Biochemist: What surface does the binder cover? The target is a bacterial protein with a tyrosine-specific phosphatase domain, and the binder is a helical minibinder.

Target: MQEAPRRPQPAPHDPRWAVPLERPGLPNLHKVSDDLYRGAQPTGRGFRELEDMGIRTVVNLRSFHSDRDEMAGTGLGYEHIAMKAWHPEDEDVVRFLRIVTDPERTPVFVHCEHGADRSGVMSAAYRMAVQGWTAEEAVEEMVEGGYGFHGVWRGRLGGYLEELDFDEIKRRAGLSAPGEEG

Starting binder: SDNYKKLPEKDRKELIKIMKEHIKVLKKQGDEKKLKIAQEGLEKLKNPKIEFDVDIVIEKVFG

This is the structural model for those sequences.
């Protein structure tokens, strides 16, 4: 009998990779940076916890679920970017990057259902566009970081990130690449 | 008639491979609900004339 999954085993540690946090109602919560957190679907308690943590904006990547009812009574901003798990869209990546780099809307919490695949793609795009990581580095964190990424998607979702027109995405998001400063 | 929602052939073939592999994982985990959804989705993927919402299937199986 293969052991039942309960929580992701820790991957080999890279000190730059998103750090797990334990908060009520926030399964699979990790800190990517001071401006970005990632995780699974929050409970109603979880949305109140996000507010108490100082999160300003929730980005929901789920195609068939809205957080509006569960967020009622919080002051959180809300952005619903309905994303296909198997088919990332450049426009969704651009929209996400604009949100997560807007000082009036950060810190951001981004989630899908499990916090692994779609949240991983957006977190990887953030690493590349904002922090200057290579696609190889960002994909390695996404797949090996212990966030529950489904390995069968490595080729498709990793390939998307590796083939992304990174300069165009950053231009559309209003970002300068790290190291392009004269 | 030919304007119904459909996957590009390359994507359909890739999703078939992915779903077959994930069905093996679901069988080992014993997740009967997701397994049934994945098996039904695979059969629909195998028939390119069947129109269905692949996005719903993927979301239910993988989250």
């Amino acid at each position: 009998m293969q052991e039942a999954p309960r929580r992701p085993q820790p991957a080999p540690h890279d000190p730059r990779w998103a750090v797990p946090l334990e908060r009520p109602g926030l399964p699979n919560l990790h800190k990517v940076s001071d401006d970005l957190y990632r995780g699974a679907q929050p409970t109603g308690r979880g949305f109140r916890e996000l507010e108490d943590m100082g999160i300003r904006t929730v980005v929901n990547l789920r195609s068939f679920h809205s957080d509006r009812d569960e967020m009622a009574g919080t002051g959180l901003g809300y952005e619903h970017i309905a994303m296909k798990a198997w088919h990332p869209e450049d426009e969704d990546v651009v929209r996400f990057l604009r949100i997560v780099t807007d000082p009036e809307r950060t810190p951001v919490f981004v989630h899908c259902e499990h916090g692994a695949d779609r949240s991983g793609v957006m977190s990887a795009a953030y690493r590349m566009a904002v922090q200057g990581w290579t696609a190889e580095e960002a994909v390695e964190e996404m797949v090996e970081g212990g966030y529950g990424f489904h390995g069968v998607w490595r080729g498709r979702l990793g390939g998307y990130l590796e083939e992304l027109d990174f300069d165009e995405i950053k231009r559309r998001a209003g970002l300068s690449a790290p190291g392009e400063e004269g | 008639s030919d304007n119904y929602k459909k996957l590009p052939e390359k994507d359909r073939k890739e999703l078939i491979k992915i779903m077959k592999e994930h069905i093996k994982v679901l069988k080992k985990q014993g997740d009967e609900k997701k397994l049934k959804i994945a098996q039904e989705g695979l059969e629909k993927l195998k028939n390119p004339k069947i129109e269905f919402d692949v996005d719903i299937v993927i979301e239910k199986v993988f989250g």

Structural biologist: It covers a patch of loops and helices, including the target's aromatic Phe64, Trp86 and Trp153 and basic Lys84, Arg118 and Arg156, mainly using its first and third helices. All structures here are computed, as is every verdict on whether an edit helps, hurts or preserves binding.

Biochemist: Is alanine in place of the binder's C-terminal Gly63 a gain or a loss, in your view?

Structural biologist: A predicted loss. Glycine's backbone hydrogen-bonds to the target's Glu113 and Arg118. Alanine rests against Glu113 and bonds to His114 instead, while binder Glu59 loses its bond to target Ser63. That exchange seems unfavorable.

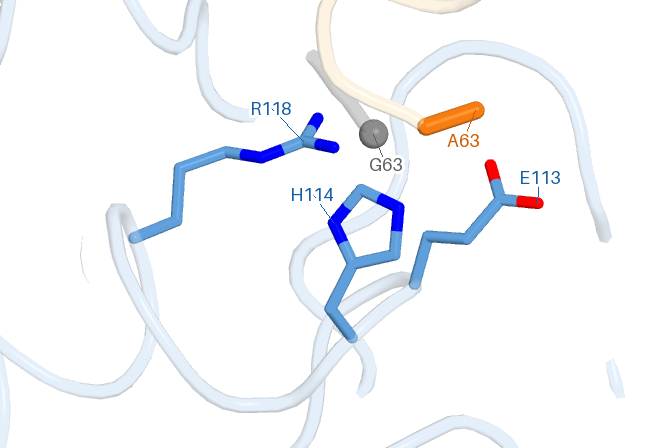
Alanine in place of Gly63 near target Glu113, His114 and Arg118, with the old side chain gray, the new orange and target residues blue. Only one of the repeated predictions is pictured each time, with dashes for its possible hydrogen bonds; only those that persist from model to model count as bonds in the text.

Biochemist: Evaluate tyrosine in place of Gly63: better, worse or equivalent?

Structural biologist: Equivalent, as modelled. Tyrosine lies against the target's Ala85, Glu113, His114 and His150 and hydrogen-bonds to Asp117 and Trp153. But the binder shifts, losing hydrogen bonds from its Glu59 and Phe62 as well as glycine's, so the changes may cancel. Glycine stays.

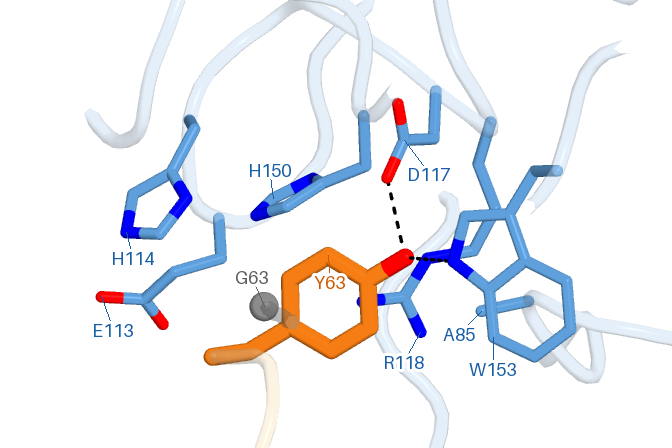
Tyrosine in place of Gly63, with target residues including Asp117 and Trp153.

Biochemist: Quick check on glutamine in place of His22: gain, loss or wash?

Structural biologist: A predicted wash. Either side chain, on the first helix, only grazes the target's His150 and Val152, so little is at stake. The starting design remains the current lead.

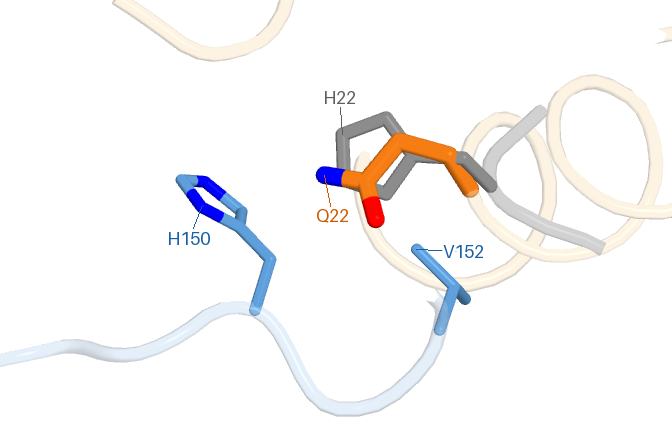
Glutamine in place of His22, beside target His150 and Val152.

Biochemist: How do you read aspartate in place of Glu14 with glutamate in place of Lys24, both in the first helix?

Structural biologist: A predicted gain, and this becomes the current lead. The shorter aspartate keeps the salt bridge to target Arg156 without glutamate's packing, and binder His22 settles against target Val152. Position 24 has no lasting target contact either way. Neither edit can take sole credit.

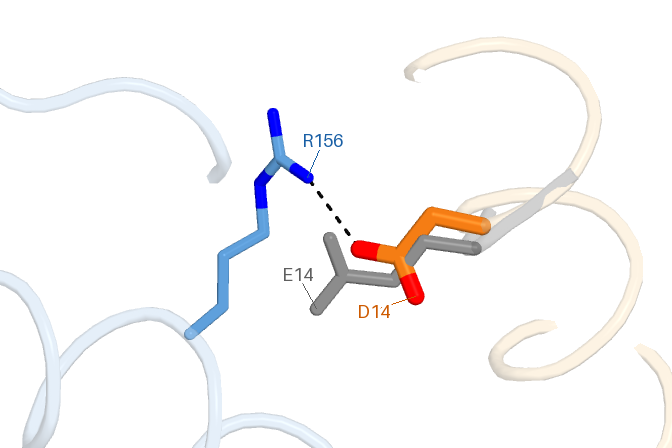
Aspartate in place of Glu14, beside target Arg156.

Biochemist: Evaluate tyrosine in place of Phe62, in the third helix.

Structural biologist: A much worse binder, by prediction. Both rings sit against the target's His150, Val152 and Trp153, with a backbone bond to His114, so the contacts don't explain it. Perhaps the added hydroxyl is costly to bury there.

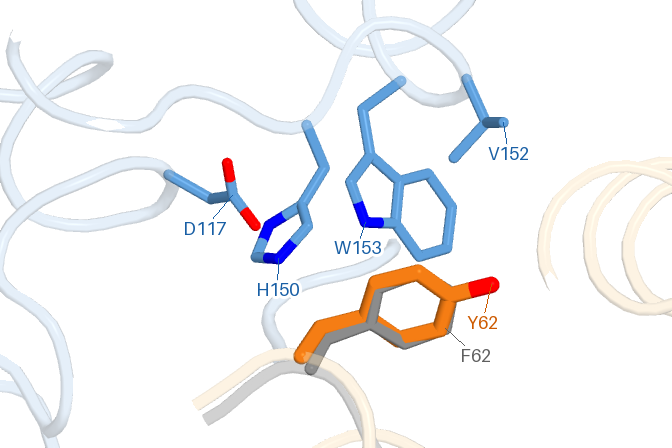
Tyrosine in place of Phe62, among target Asp117, His150, Val152 and Trp153.

Biochemist: Quick check on tyrosine in place of Leu7 plus tryptophan in place of Gly63?

Structural biologist: A large computed loss. Loop position 7 still touches target Trp86. Tryptophan trades glycine's backbone bonds for broad packing and a bond to target Asp117, while binder His22 leaves Val152 and Glu59 loses its Ser63 bond. Either edit could be responsible.

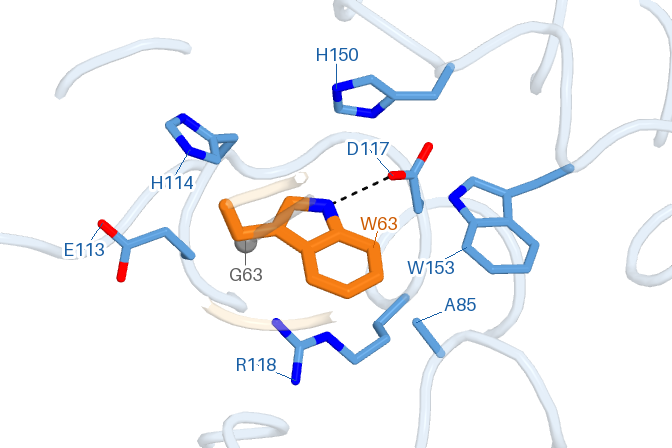
Tryptophan in place of Gly63, with target residues including Glu113, Asp117 and Trp153.

Biochemist: Would you call tyrosine in place of both Asp11 and Glu21 a gain or a loss?

Structural biologist: A large predicted loss. In the first helix, Tyr11 contacts the target's Trp86, His87 and Arg156 but cannot replace aspartate's salt bridge to that arginine. Position 21 still only brushes target Val152, and binder His22 loses its contact there. The missing charge is a plausible cause, though not isolated.

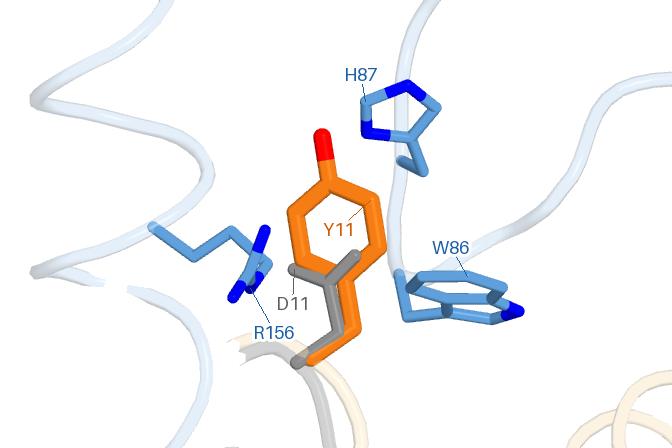
Tyrosine in place of Asp11, near target Trp86, His87 and Arg156.

Biochemist: Evaluate tryptophan in place of Ile56 together with tyrosine in place of Phe62.

Structural biologist: Predicted to bind far worse. Position 56 still leans on target Phe64, and position 62 keeps its partners. Binder Glu59 gains a salt bridge to target Arg62, but binder Val54 leaves Trp86 and His22 leaves Val152. Tyr62 alone already fared badly, so this says little about the tryptophan.

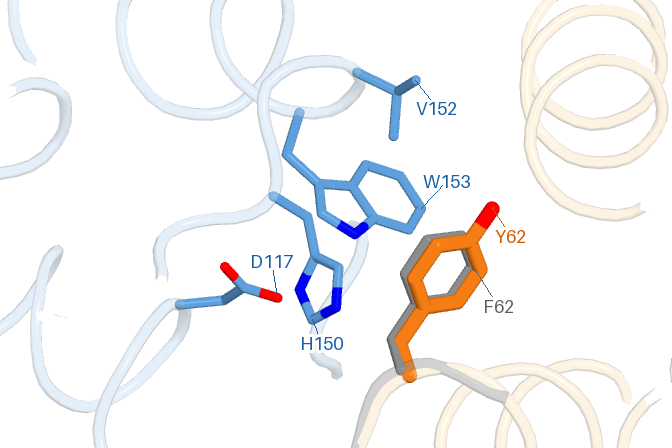
Tyrosine in place of Phe62 in the paired design, near target Asp117, His150, Val152 and Trp153.

Biochemist: Quick check on leucine in place of Ile50: gain, loss or wash?

Structural biologist: A predicted gain, carried into the current lead. Neither residue holds a contact with the target, so the interface offers no explanation. Leucine may suit the binder's own loop better.

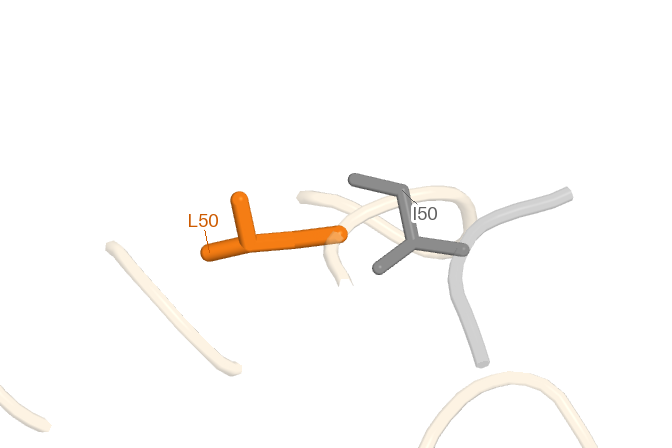
Leucine in place of Ile50, with no target residue close enough to draw.

Biochemist: What is your view of tyrosine in place of His22, valine in place of Ile23 and asparagine in place of Asp55?

Structural biologist: A computed gain, and all three join the current lead. Tyr22 reaches target His150 as well as Val152, while position 23 stays off the interface. In the third helix, Asn55 still lies against target Phe64 and Lys84 but gives up aspartate's Lys84 salt bridge and Trp86 hydrogen bond. Binder Asp2 now pairs with that lysine. The wider ring contact may help, but the edits are not separated.

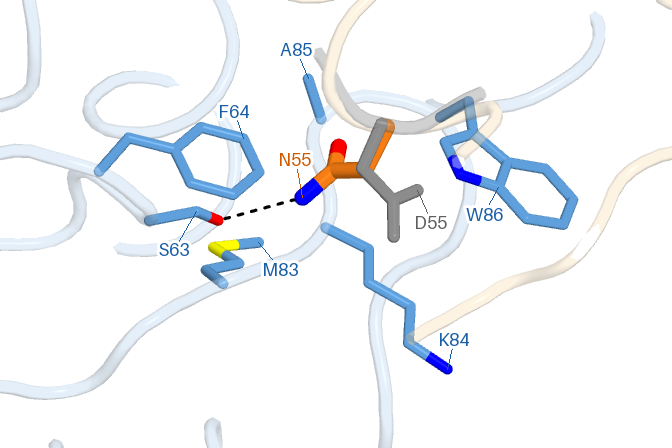
Asparagine in place of Asp55, with target residues including Phe64, Lys84 and Trp86.

Biochemist: Evaluate tryptophan in place of Asp11, alanine in place of Asp14 and tyrosine in place of Ile18.

Structural biologist: Much worse, as modelled. Both salt bridges to target Arg156 vanish, although Trp11 touches it and Trp86. Tyr18 keeps only Trp153 of isoleucine's target partners, losing Val152 and Arg156. Binder Gly63 recovers a backbone bond to target Glu113, apparently too little to offset the lost charge pairing and packing.

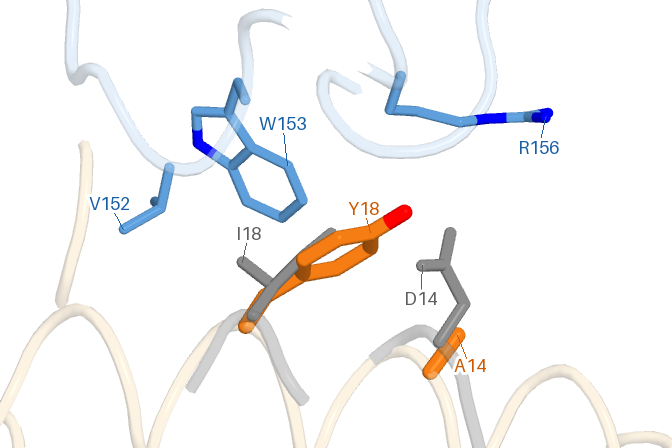
Tyrosine in place of Ile18 and alanine in place of Asp14, near target Val152, Trp153 and Arg156.

Biochemist: Quick check on asparagine in place of Asp2, in the N-terminal loop?

Structural biologist: A wash, by prediction, so aspartate stays. Asparagine still touches target Lys84 without the salt bridge, suggesting that this charge pair contributes little.

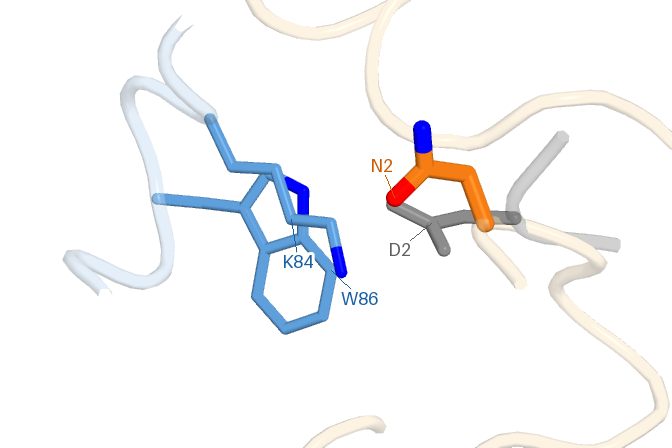
Asparagine in place of Asp2, near target Lys84 and Trp86.

Biochemist: Is it a gain or a loss with leucine in place of Ile18, alanine in place of Glu59 and arginine in place of Gly63?

Structural biologist: A large predicted loss, with no reliable placement of the binder to read new contacts from. Ile18 had fitted against the target's Val152, Trp153 and Arg156, and Glu59 and Gly63 both held Arg118. Removing an acid and adding a positive charge near that arginine may be unfavorable.

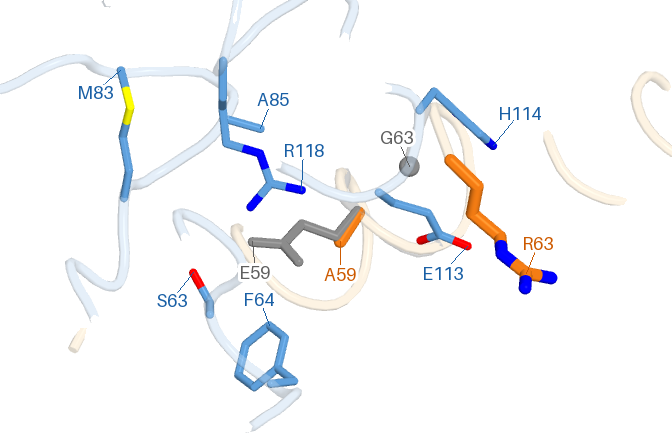
Alanine in place of Glu59 and arginine in place of Gly63, laid onto the earlier design's pose near target Ser63, Phe64 and Arg118.

Biochemist: Evaluate phenylalanine in place of Glu21, leucine in place of Phe62 and alanine in place of Gly63.

Structural biologist: A far worse binder, computationally. Phe21 gains packing on the target's His150 and Val152, but Leu62 keeps only Trp153 and loses the His114 bond. Ala63 bonds to target Arg62 instead of Arg118. The first helix's contacts also rearrange, with binder Leu15 leaving Trp153 and Tyr22 moving onto it. Losing the ring at 62 may matter, though Ala63 alone was also unfavorable.

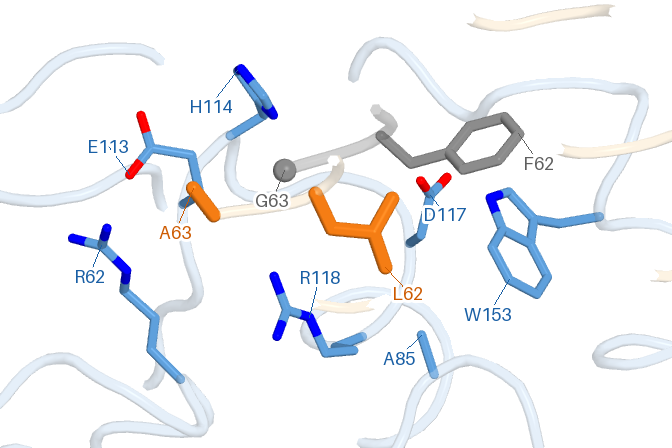
Leucine in place of Phe62 and alanine in place of Gly63, with target residues including Arg62, His114, Arg118 and Trp153.

Biochemist: Quick check on glutamine in place of Leu7?

Structural biologist: A predicted loss. Leucine rests on target Trp86, whereas glutamine makes no lasting contact, and binder Asp2 loses its Lys84 salt bridge. Since that bridge seemed dispensable, the lost hydrophobic contact is the likelier cause.

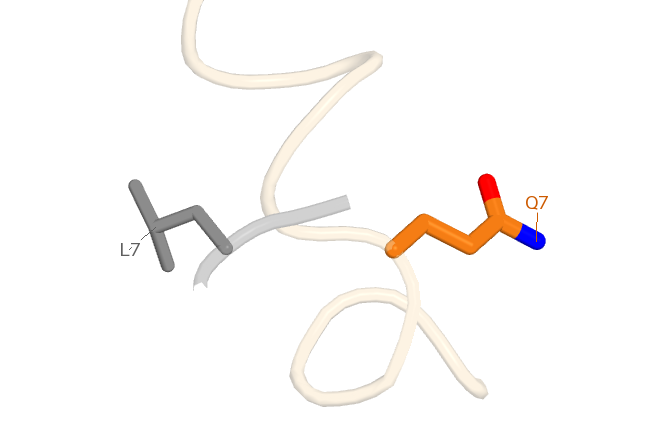
Glutamine in place of Leu7, with the old binder laid onto the new pose and no target residue close enough to draw.

Biochemist: Which design comes out best overall?

Structural biologist: The current lead, carrying Asp14, Tyr22, Val23, Glu24, Leu50 and Asn55. It is predicted to bind far better than the start, with a confidently modelled interface.

Final binder: SDNYKKLPEKDRKDLIKIMKEYVEVLKKQGDEKKLKIAQEGLEKLKNPKLEFDVNIVIEKVFG

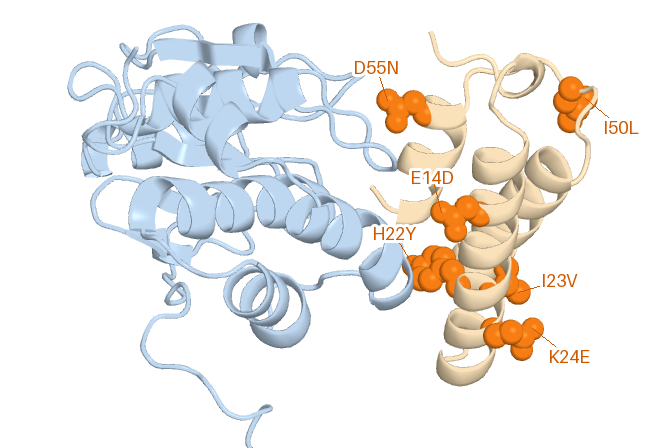
The whole final complex, with the target pale blue, the binder pale orange and side chains that differ from the start as orange spheres.

Biochemist: So what does this target want from a binder?

Structural biologist: The predictions favor aliphatic side chains around the target's Trp86 and Trp153, supplied by binder Leu7, Leu15, Ile18, Val54 and Ile58, with Asn55 and Ile56 against target Phe64. They favor phenylalanine at binder position 62 and accommodate tyrosine at 22, both against target His150 and Val152. Acids at binder positions 11 and 14 pair with target Arg156, and one at 59 with Arg118, while a salt bridge to Lys84 appears optional. No replacement tried improves on the binder's terminal glycine.

They argue against tyrosine at binder position 62, alanine at 63 and glutamine at 7. Less certainly, since those edits came in groups, they disfavor trading away the acids facing the two arginines or putting bulky rings at 11 and 18.